Designing an antibody against a maleylpyruvate isomerase N-terminal domain

The target is a maleylpyruvate isomerase N-terminal domain-containing protein from Actinomycetes: MMIFGPAIDTRPLFPRERRALLDLLGSLDPRDWARPTVCPGWNVHDVVGHVLNDYLRRLSGSRDGHGGAIFVGDETLPAYLARTNEEFVRAIRQCSPQVMIELLAHLGPKLDAL

The binder is an antibody Fv, starting from: VH: DVQLQESGPSLVKPSQTLSLTCSVTGDSITTSFWSWIRKFPGNRLEYMGFVSLSGKIEYNPSLKSRISITRDTSKNQYYLDLNSVTTEDTATYYCANLHQFYWGQGTLVTVSA VL: DIVLTQSPATLSVTPGNSVSLSCRASQSVDHRLHWYQQKSHESPRLLIKYADYLQSGIPSRFSGSGSGTDFTLSINSVETEDFGMYFCQQLYGFTATFGGGTKLEIK

Structure prediction before any mutation:
């Protein structure tokens, strides 16, 4: 299931909205990153990681034509998306907020060129 | 390690423009907020303004008519211009990142005839 | 502008005694209040960030507390190297301000 939450828009950001997002993220303190969100089970850090995953998948898939993760068993498409989204979010917890901000800032212009 | 270094003249005449450069090494200036702060004789600190990671610029309202902050991402530098200086602008000027807590060494600028 | 009022302006202490420095904000800054030490001809040295997080490399005799408008820097068993100026600084939102400072001197 692709999450279209009213609190976080996973659609590509226009450059102006990305600049505002980056400035907001750069201003957050450690307590802010650990705060819960409207997405159950995901704090602010997790939601930002999910946005980064969207950047990576769009560049890797749409621009580069790279195949994604493999379906497992008889998994439905909604189950596949839920699993792969959660896997990425959990894996990216090892990255600091600063590294995630740097990656978003670096990759954002590349998305604009699509 | 991130390092910040101020450079510019140490003596400026009244009514001229004080111009300083902050050179940042060890990180890109496009990934955080970068500020100018000054310390007056008598140890009072004054925040002057910032350039954000997105390039947004904001100034202390008390300086807004005289101050300009700019950056050059290709040189990894950001700049301070303070126009129409008086002797009351004599201070030690610092570049700093107040979100990641990095400070330059500071440079004393004296405004004197 | 958020005004930070530090008190006392000067604090004389015999080494070995403990002290507390006060910083009061004119409006809430949540936990976004930081404490610096500055000695003559040096850049500010971060001691405490976000009200109560001790910076790496700072002795554990330093601690911070408070939130909202009232903040305290505590130094247990002051040592001779601790004298100098102490500043609080807020960064609520995007615009910083600094307190007027407290001078810690040896009695």
């Amino acid at each position: 299931m692709m999450i279209f939450g009213p609190a976080i828009d996973t659609r590509p950001l226009f450059p102006r909205e990305r600049r505002a997002l980056l400035d907001l993220l750069g201003s957050l303190d450690p307590r802010d990153w650990a705060r819960p969100t409207v997405c159950p089970g995901w704090n602010v850090h997790d939601v930002v990681g999910h946005v980064l995953n969207d950047y990576l998948r769009r560049l890797s898939g749409s621009r580069d034509g790279h195949g994604g993760a493999i379906f497992v068993g008889d998994e439905t498409l909604p189950a596949y998306l839920a699993r792969t989204n959660e896997e990425f979010v959990r894996a990216i917890r090892q990255c600091s907020p600063q590294v995630m901000i740097e990656l978003l800032a670096h990759l954002g212009p590349k998305l604009d060129a699509l | 390690d991130v390092q910040l270094q101020e450079s510019g003249p140490s003596l400026v005449k009244p009514s001229q423009t004080l111009s300083l450069t902050c050179s940042v090494t060890g990180d890109s200036i496009t990934t955080s907020f970068w500020s100018w702060i000054r310390k007056f004789p008598g140890n009072r600190l004054e925040y002057m303004g910032f350039v954000s990671l997105s390039g947004k610029i904001e100034y202390n309202p008390s300086l807004k008519s005289r101050i300009s902050i700019t950056r050059d991402t290709s040189k990894n530098q950001y700049y301070l211009d303070l126009n129409s200086v008086t002797t009351e602008d004599t201070a030690t000027y610092y570049c700093a990142n107040l979100h990641q807590f990095y400070w330059g060494q500071g440079t004393l600028v004296t405004v004197s005839a | 502008d958020i005004v930070l009022t530090q008190s006392p302006a000067t604090l004389s202490v015999t080494p070995g005694n403990s002290v507390s420095l006060s910083c009061r904000a004119s409006q809430s800054v949540d936990h976004r209040l930081h404490w610096y030490q500055q000695k003559s001809h040096e850049s500010p040295r971060l001691l405490i960030k976000y009200a109560d997080y001790l910076q790496s490399g700072i002795p554990s005799r330093f601690s911070g507390s408070g939130s909202g408008t009232d903040f305290t820097l505590s130094i247990n068993s002051v040592e001779t190297e601790d004298f100098g100026m102490y500043f609080c600084q807020q960064l609520y939102g995007f615009t910083a301000t600094f307190g007027g400072g407290t001078k810690l001197e040896i009695k």

The site comprises a helical stretch including R19, L22, D23, G26 and S27, a charged patch from D29 to R35, and a helix bearing Q98 and E102. H: and L: mark the binder's heavy and light chains, target residues have no prefix, and numbering is sequential along each chain. All structures and binding effects here are computed, not measured.

1. Is swapping K to S at H:56 and H to R at H:99 deleterious to binding? No, it is predicted to be advantageous, and this becomes the current lead. In CDR-H2, lysine only grazed D23, whereas the short serine hydrogen-bonds to it. In CDR-H3, arginine packs against S27 as histidine did and adds a hydrogen bond to its backbone. Either bond may outweigh the losses: the hydrogen bonds from H:T31 and H:Q100 to Q98, and L:Y53's packing on P30.

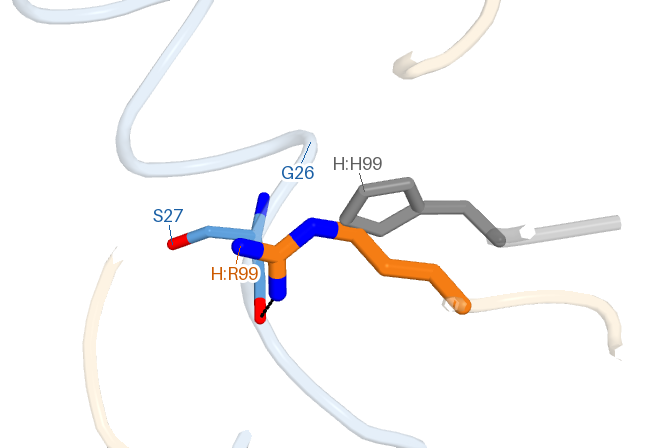
H to R at H:99 near G26 and S27, with the old side chain gray, the new one orange and target residues blue. The close-ups each come from a single predicted structure, whose polar contacts are dashed; the description keeps to bonds found in a majority of the models.

2. If we swap D to E at H:27, F to W at H:33 and L to M at H:53, do we lose affinity? Yes, predicted affinity falls sharply, and no reliable pose emerges. H:D27 only brushed Q98, but H:F33 in CDR-H1 lay against D23, G26 and S27, and H:L53 against L22 and D23. Tryptophan's bulk or methionine's flexibility may spoil that fit.

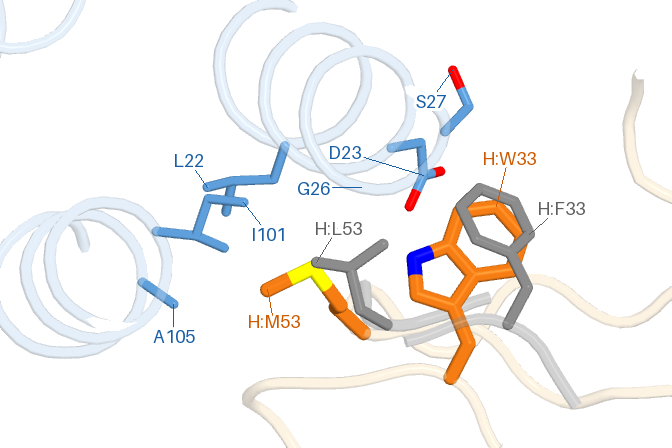
The swaps at H:33 and H:53, with L22, D23, G26 and S27.

3. Does swapping S to F at H:52, R to M at H:99 and F to W at L:94 leave binding intact? No, modelled binding is badly impaired, with no convincing placement. The new heavy-chain side chains cannot supply the hydrogen bonds to D23 and S27, and tryptophan enlarges the CDR-L3 ring that rested on S27. Any of these could be responsible.

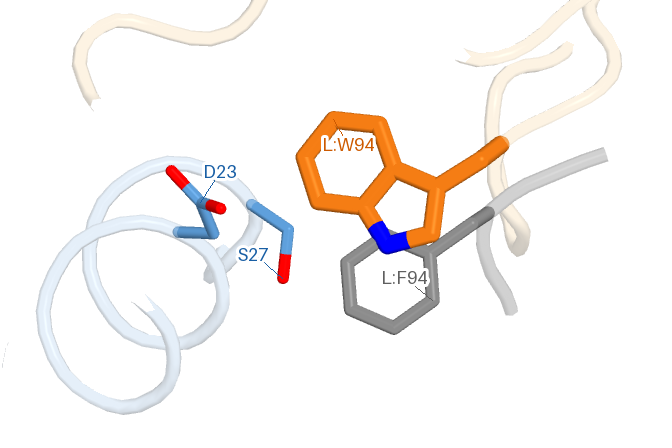
F to W at L:94, beside D23 and S27.

4. Does swapping F to K at H:33, L to Q at H:53 and Q to S at H:100 strengthen binding? No, expected binding gets much weaker, and the pose is uncertain. H:Q100 hardly reached Q98, so the likelier cause is turning the hydrophobic cover over L22 to S27 polar.

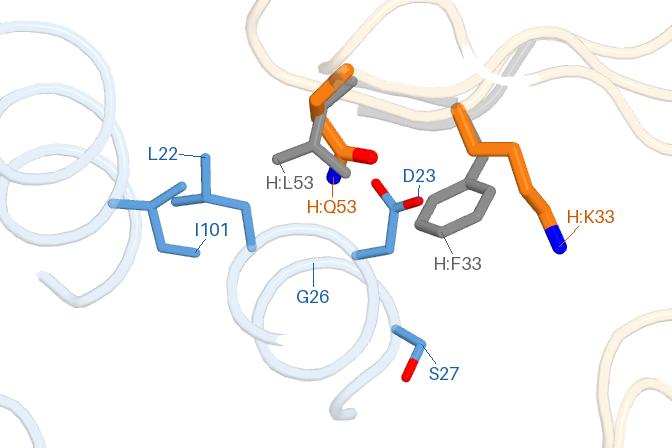
The swaps at H:33 and H:53 laid onto the earlier design's pose, with L22, D23, G26 and S27.

5. Is swapping F to R at H:33 and S to K at H:52 deleterious? Yes, severely so in the prediction, which finds no dependable pose. Positive charges beside D23 look attractive, but they replace a packed ring and a compact hydrogen-bond donor, and may be too long to fit.

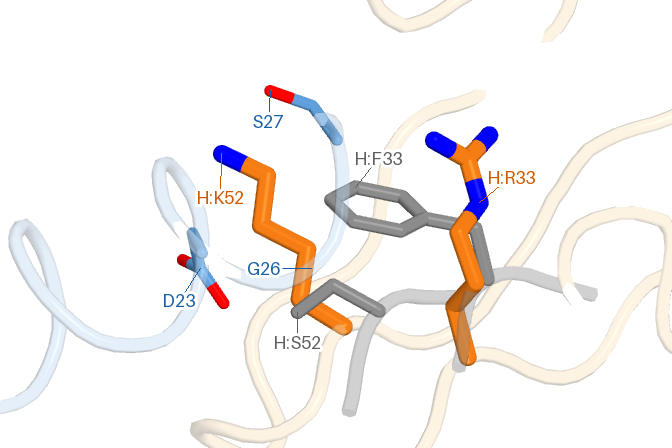
F to R at H:33 and S to K at H:52, with D23, G26 and S27.

6. If we swap R to I at H:99, do we lose affinity? Yes, computed affinity drops steeply and the pose becomes unreliable. This lone swap shows that the position matters. Isoleucine is shorter, branched and unable to donate arginine's hydrogen bond to the S27 backbone, which plausibly explains the loss.

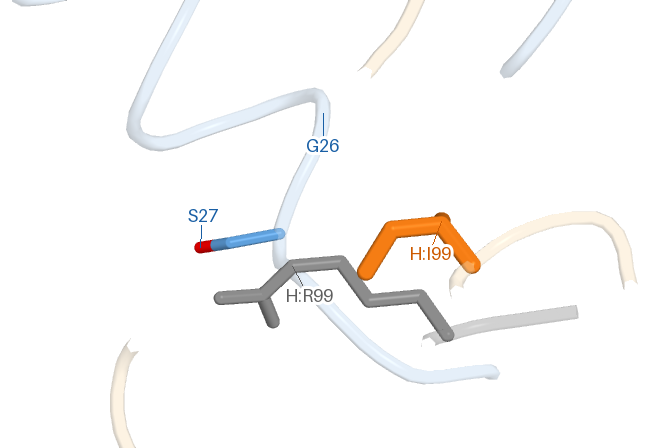
R to I at H:99, near G26 and S27.

7. Does swapping T to V at H:31, S to K at H:54 and F to Y at L:94 leave binding intact? No, predicted binding suffers heavily, without a trustworthy pose. H:T31 lay against E102 and L:F94 against S27, while H:S54 touched R19 and hydrogen-bonded to D23. A long, positive lysine beside R19 is one suspect among the three.

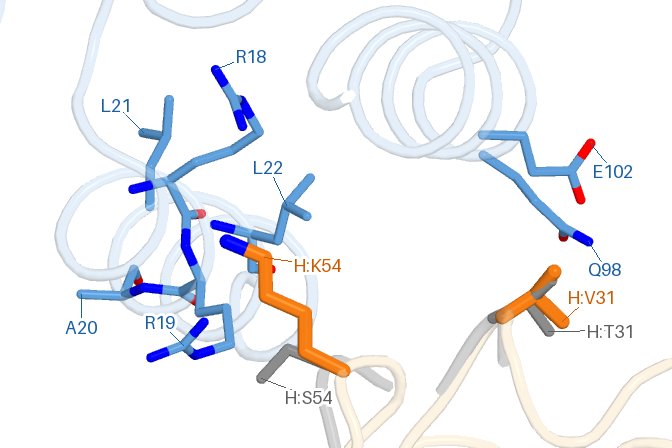
The swaps at H:31 and H:54 laid onto the earlier design's pose, with R19, L22, Q98 and E102.

8. Does swapping S to T at H:54, Q to K at H:100 and T to L at L:95 strengthen binding? Yes, it strengthens modelled binding, and all three swaps enter the current lead. Threonine keeps a hydroxyl for D23 and adds a methyl group. It now hydrogen-bonds to R19 too and extends its packing to L22 and D23, while H:S56 gains a bond to R19. H:100 still only skims Q98 and L:95 makes no lasting contact, so threonine is the likeliest contributor, though not tested alone.

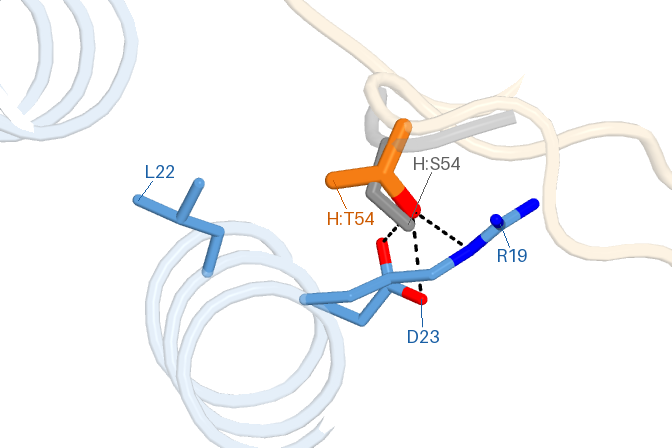
S to T at H:54, with R19, L22 and D23.

9. Is swapping I to T at H:57 deleterious? No, it is predicted to be about neutral, and the current lead stays. Neither side chain holds a contact with the target, which probably explains the indifference.

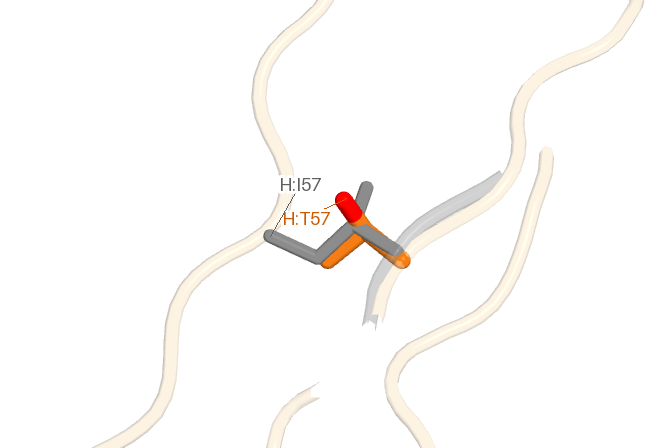
I to T at H:57, with no target residue close enough to draw.

10. If we swap F to L at H:33 and F to A at L:94, do we lose affinity? Yes, expected affinity falls. Leucine keeps G26 but lets go of D23 and S27, and alanine loses S27. H:T31 now rests on Q98, while L:R32 sits near the like-charged R35. The smaller side chains seem to cover the helix too thinly.

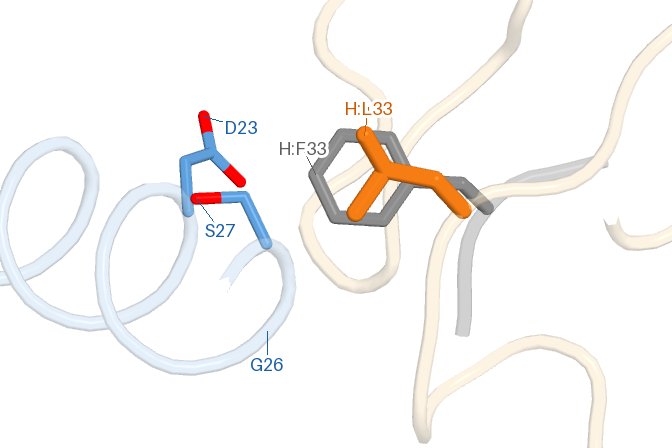
F to L at H:33, with D23, G26 and S27.

11. Does swapping F to I at H:33 and S to T at H:56 leave binding intact? No, it impairs computed binding. Threonine preserves the hydrogen bonds to R19 and D23, but isoleucine reaches only S27. The missing ring is the likelier cause, despite a new hydrogen bond from L:H31 to D29 and a salt bridge from L:D52 to R31.

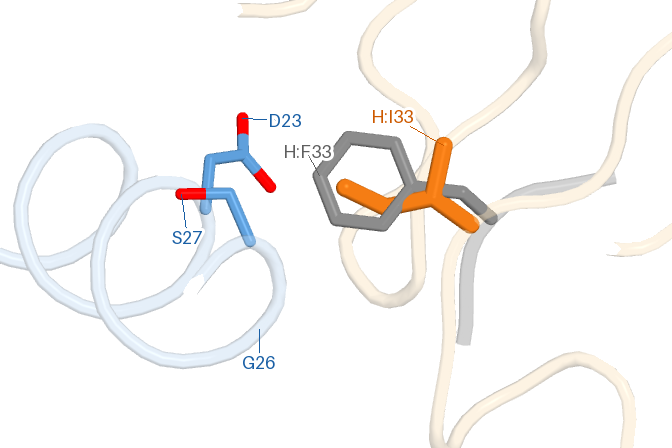
F to I at H:33, with D23, G26 and S27.

12. Does swapping L to V at H:53 and D to S at L:52 strengthen binding? No, predicted binding gets weaker. Valine still touches L22 but trades packing on D23 for a backbone hydrogen bond, and H:S56 loses its bond to R19. L:52 has no stable contact before or after. With H:D27 and H:T31 gaining contacts to Q98 and H:T54 a backbone bond to D23, the contacts give no clear explanation.

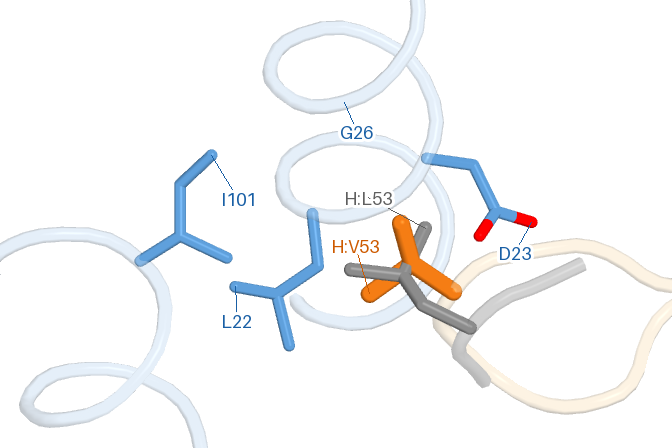
L to V at H:53, with L22, D23, G26 and I101.

13. Is swapping R to K at L:32 deleterious? No, it is modelled as advantageous and becomes the current lead. Both positive side chains reach from CDR-L1 to form salt bridges with the acidic D29 and D32, so the contacts do not reveal why lysine does better.

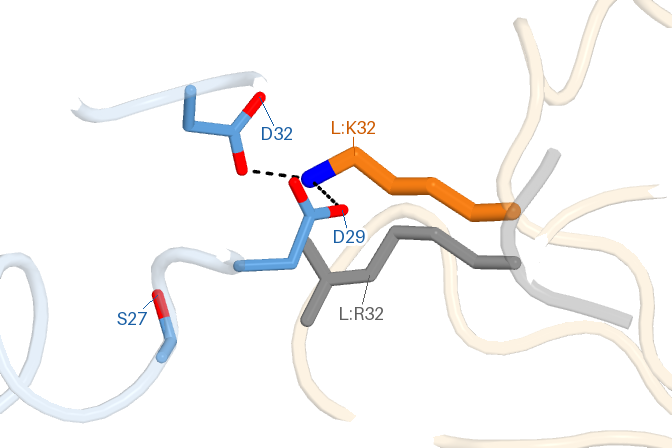
R to K at L:32, with S27, D29 and D32.

14. If we swap T to S at H:54 and F to D at L:94, do we lose affinity? Yes, predicted affinity falls. Serine still bonds to D23 but gives up the bond to R19 and the packing on L22 and D23. Aspartate abandons the ring's contacts with D23 and S27, and might be repelled by D23. A new hydrogen bond from H:K100 to Q98 does not compensate.

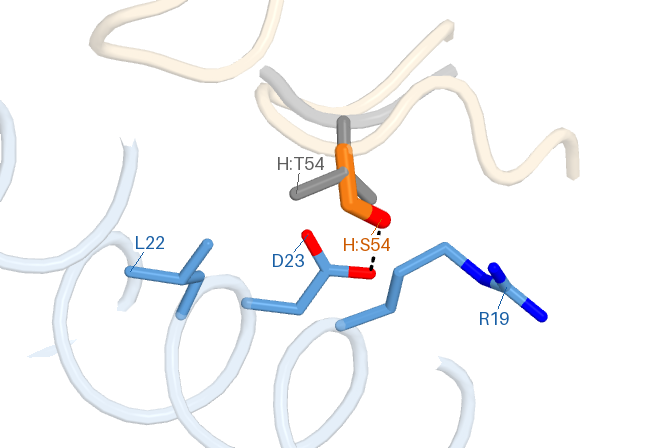
T to S at H:54, with R19, L22 and D23.

15. Does swapping T to S at H:54 and S to I at H:56 leave binding intact? No, expected binding is impaired. Serine sheds the same contacts as in the previous step, and isoleucine, lacking a hydroxyl, merely brushes R19 and D23 where H:S56 bonded to both. Either loss could matter.

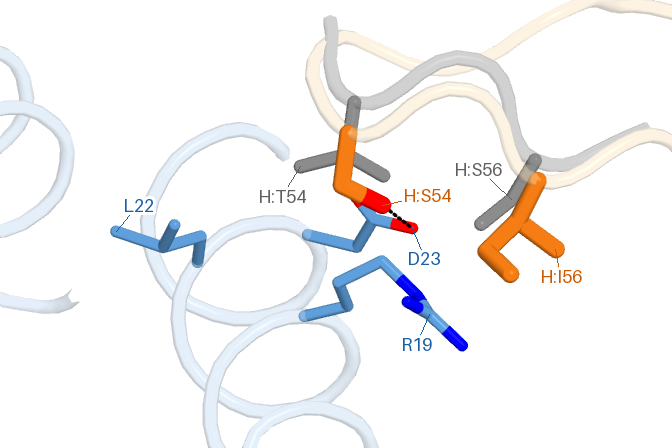
T to S at H:54 and S to I at H:56, with R19, L22 and D23.

The best design combines steps 1, 8 and 13, and is predicted to bind far better than the start, with a confidently modelled interface: VH: DVQLQESGPSLVKPSQTLSLTCSVTGDSITTSFWSWIRKFPGNRLEYMGFVSLTGSIEYNPSLKSRISITRDTSKNQYYLDLNSVTTEDTATYYCANLRKFYWGQGTLVTVSA VL: DIVLTQSPATLSVTPGNSVSLSCRASQSVDHKLHWYQQKSHESPRLLIKYADYLQSGIPSRFSGSGSGTDFTLSINSVETEDFGMYFCQQLYGFLATFGGGTKLEIK

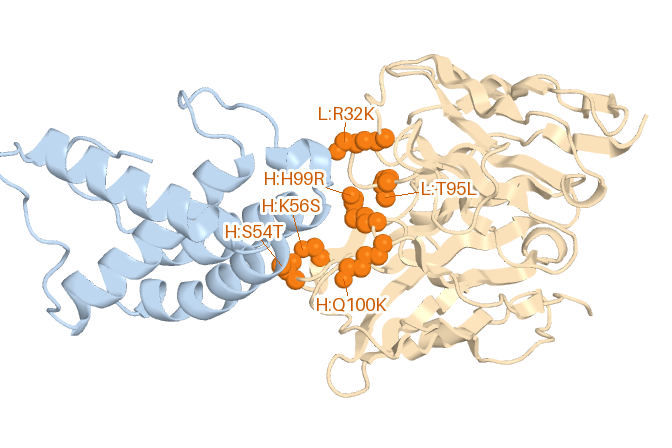
The final complex, target pale blue and binder pale orange, with side chains that differ from the start as orange spheres.

Against this target, the predictions favor small hydroxyl side chains around R19 and D23: H:S52, H:T54 and H:S56. They favor H:L53 against L22, phenylalanines at H:33 and L:94 across the helix, and H:R99 reaching the S27 backbone. On the charged patch, L:K32 pairs with D29 and D32, L:D30 with R35 and L:D52 with R31, while L:H31 and L:Y50 pack around D29. They disfavor isoleucine at H:99 and, less certainly because those swaps came in groups, replacing either phenylalanine or putting long or bulky side chains at H:52 and H:54.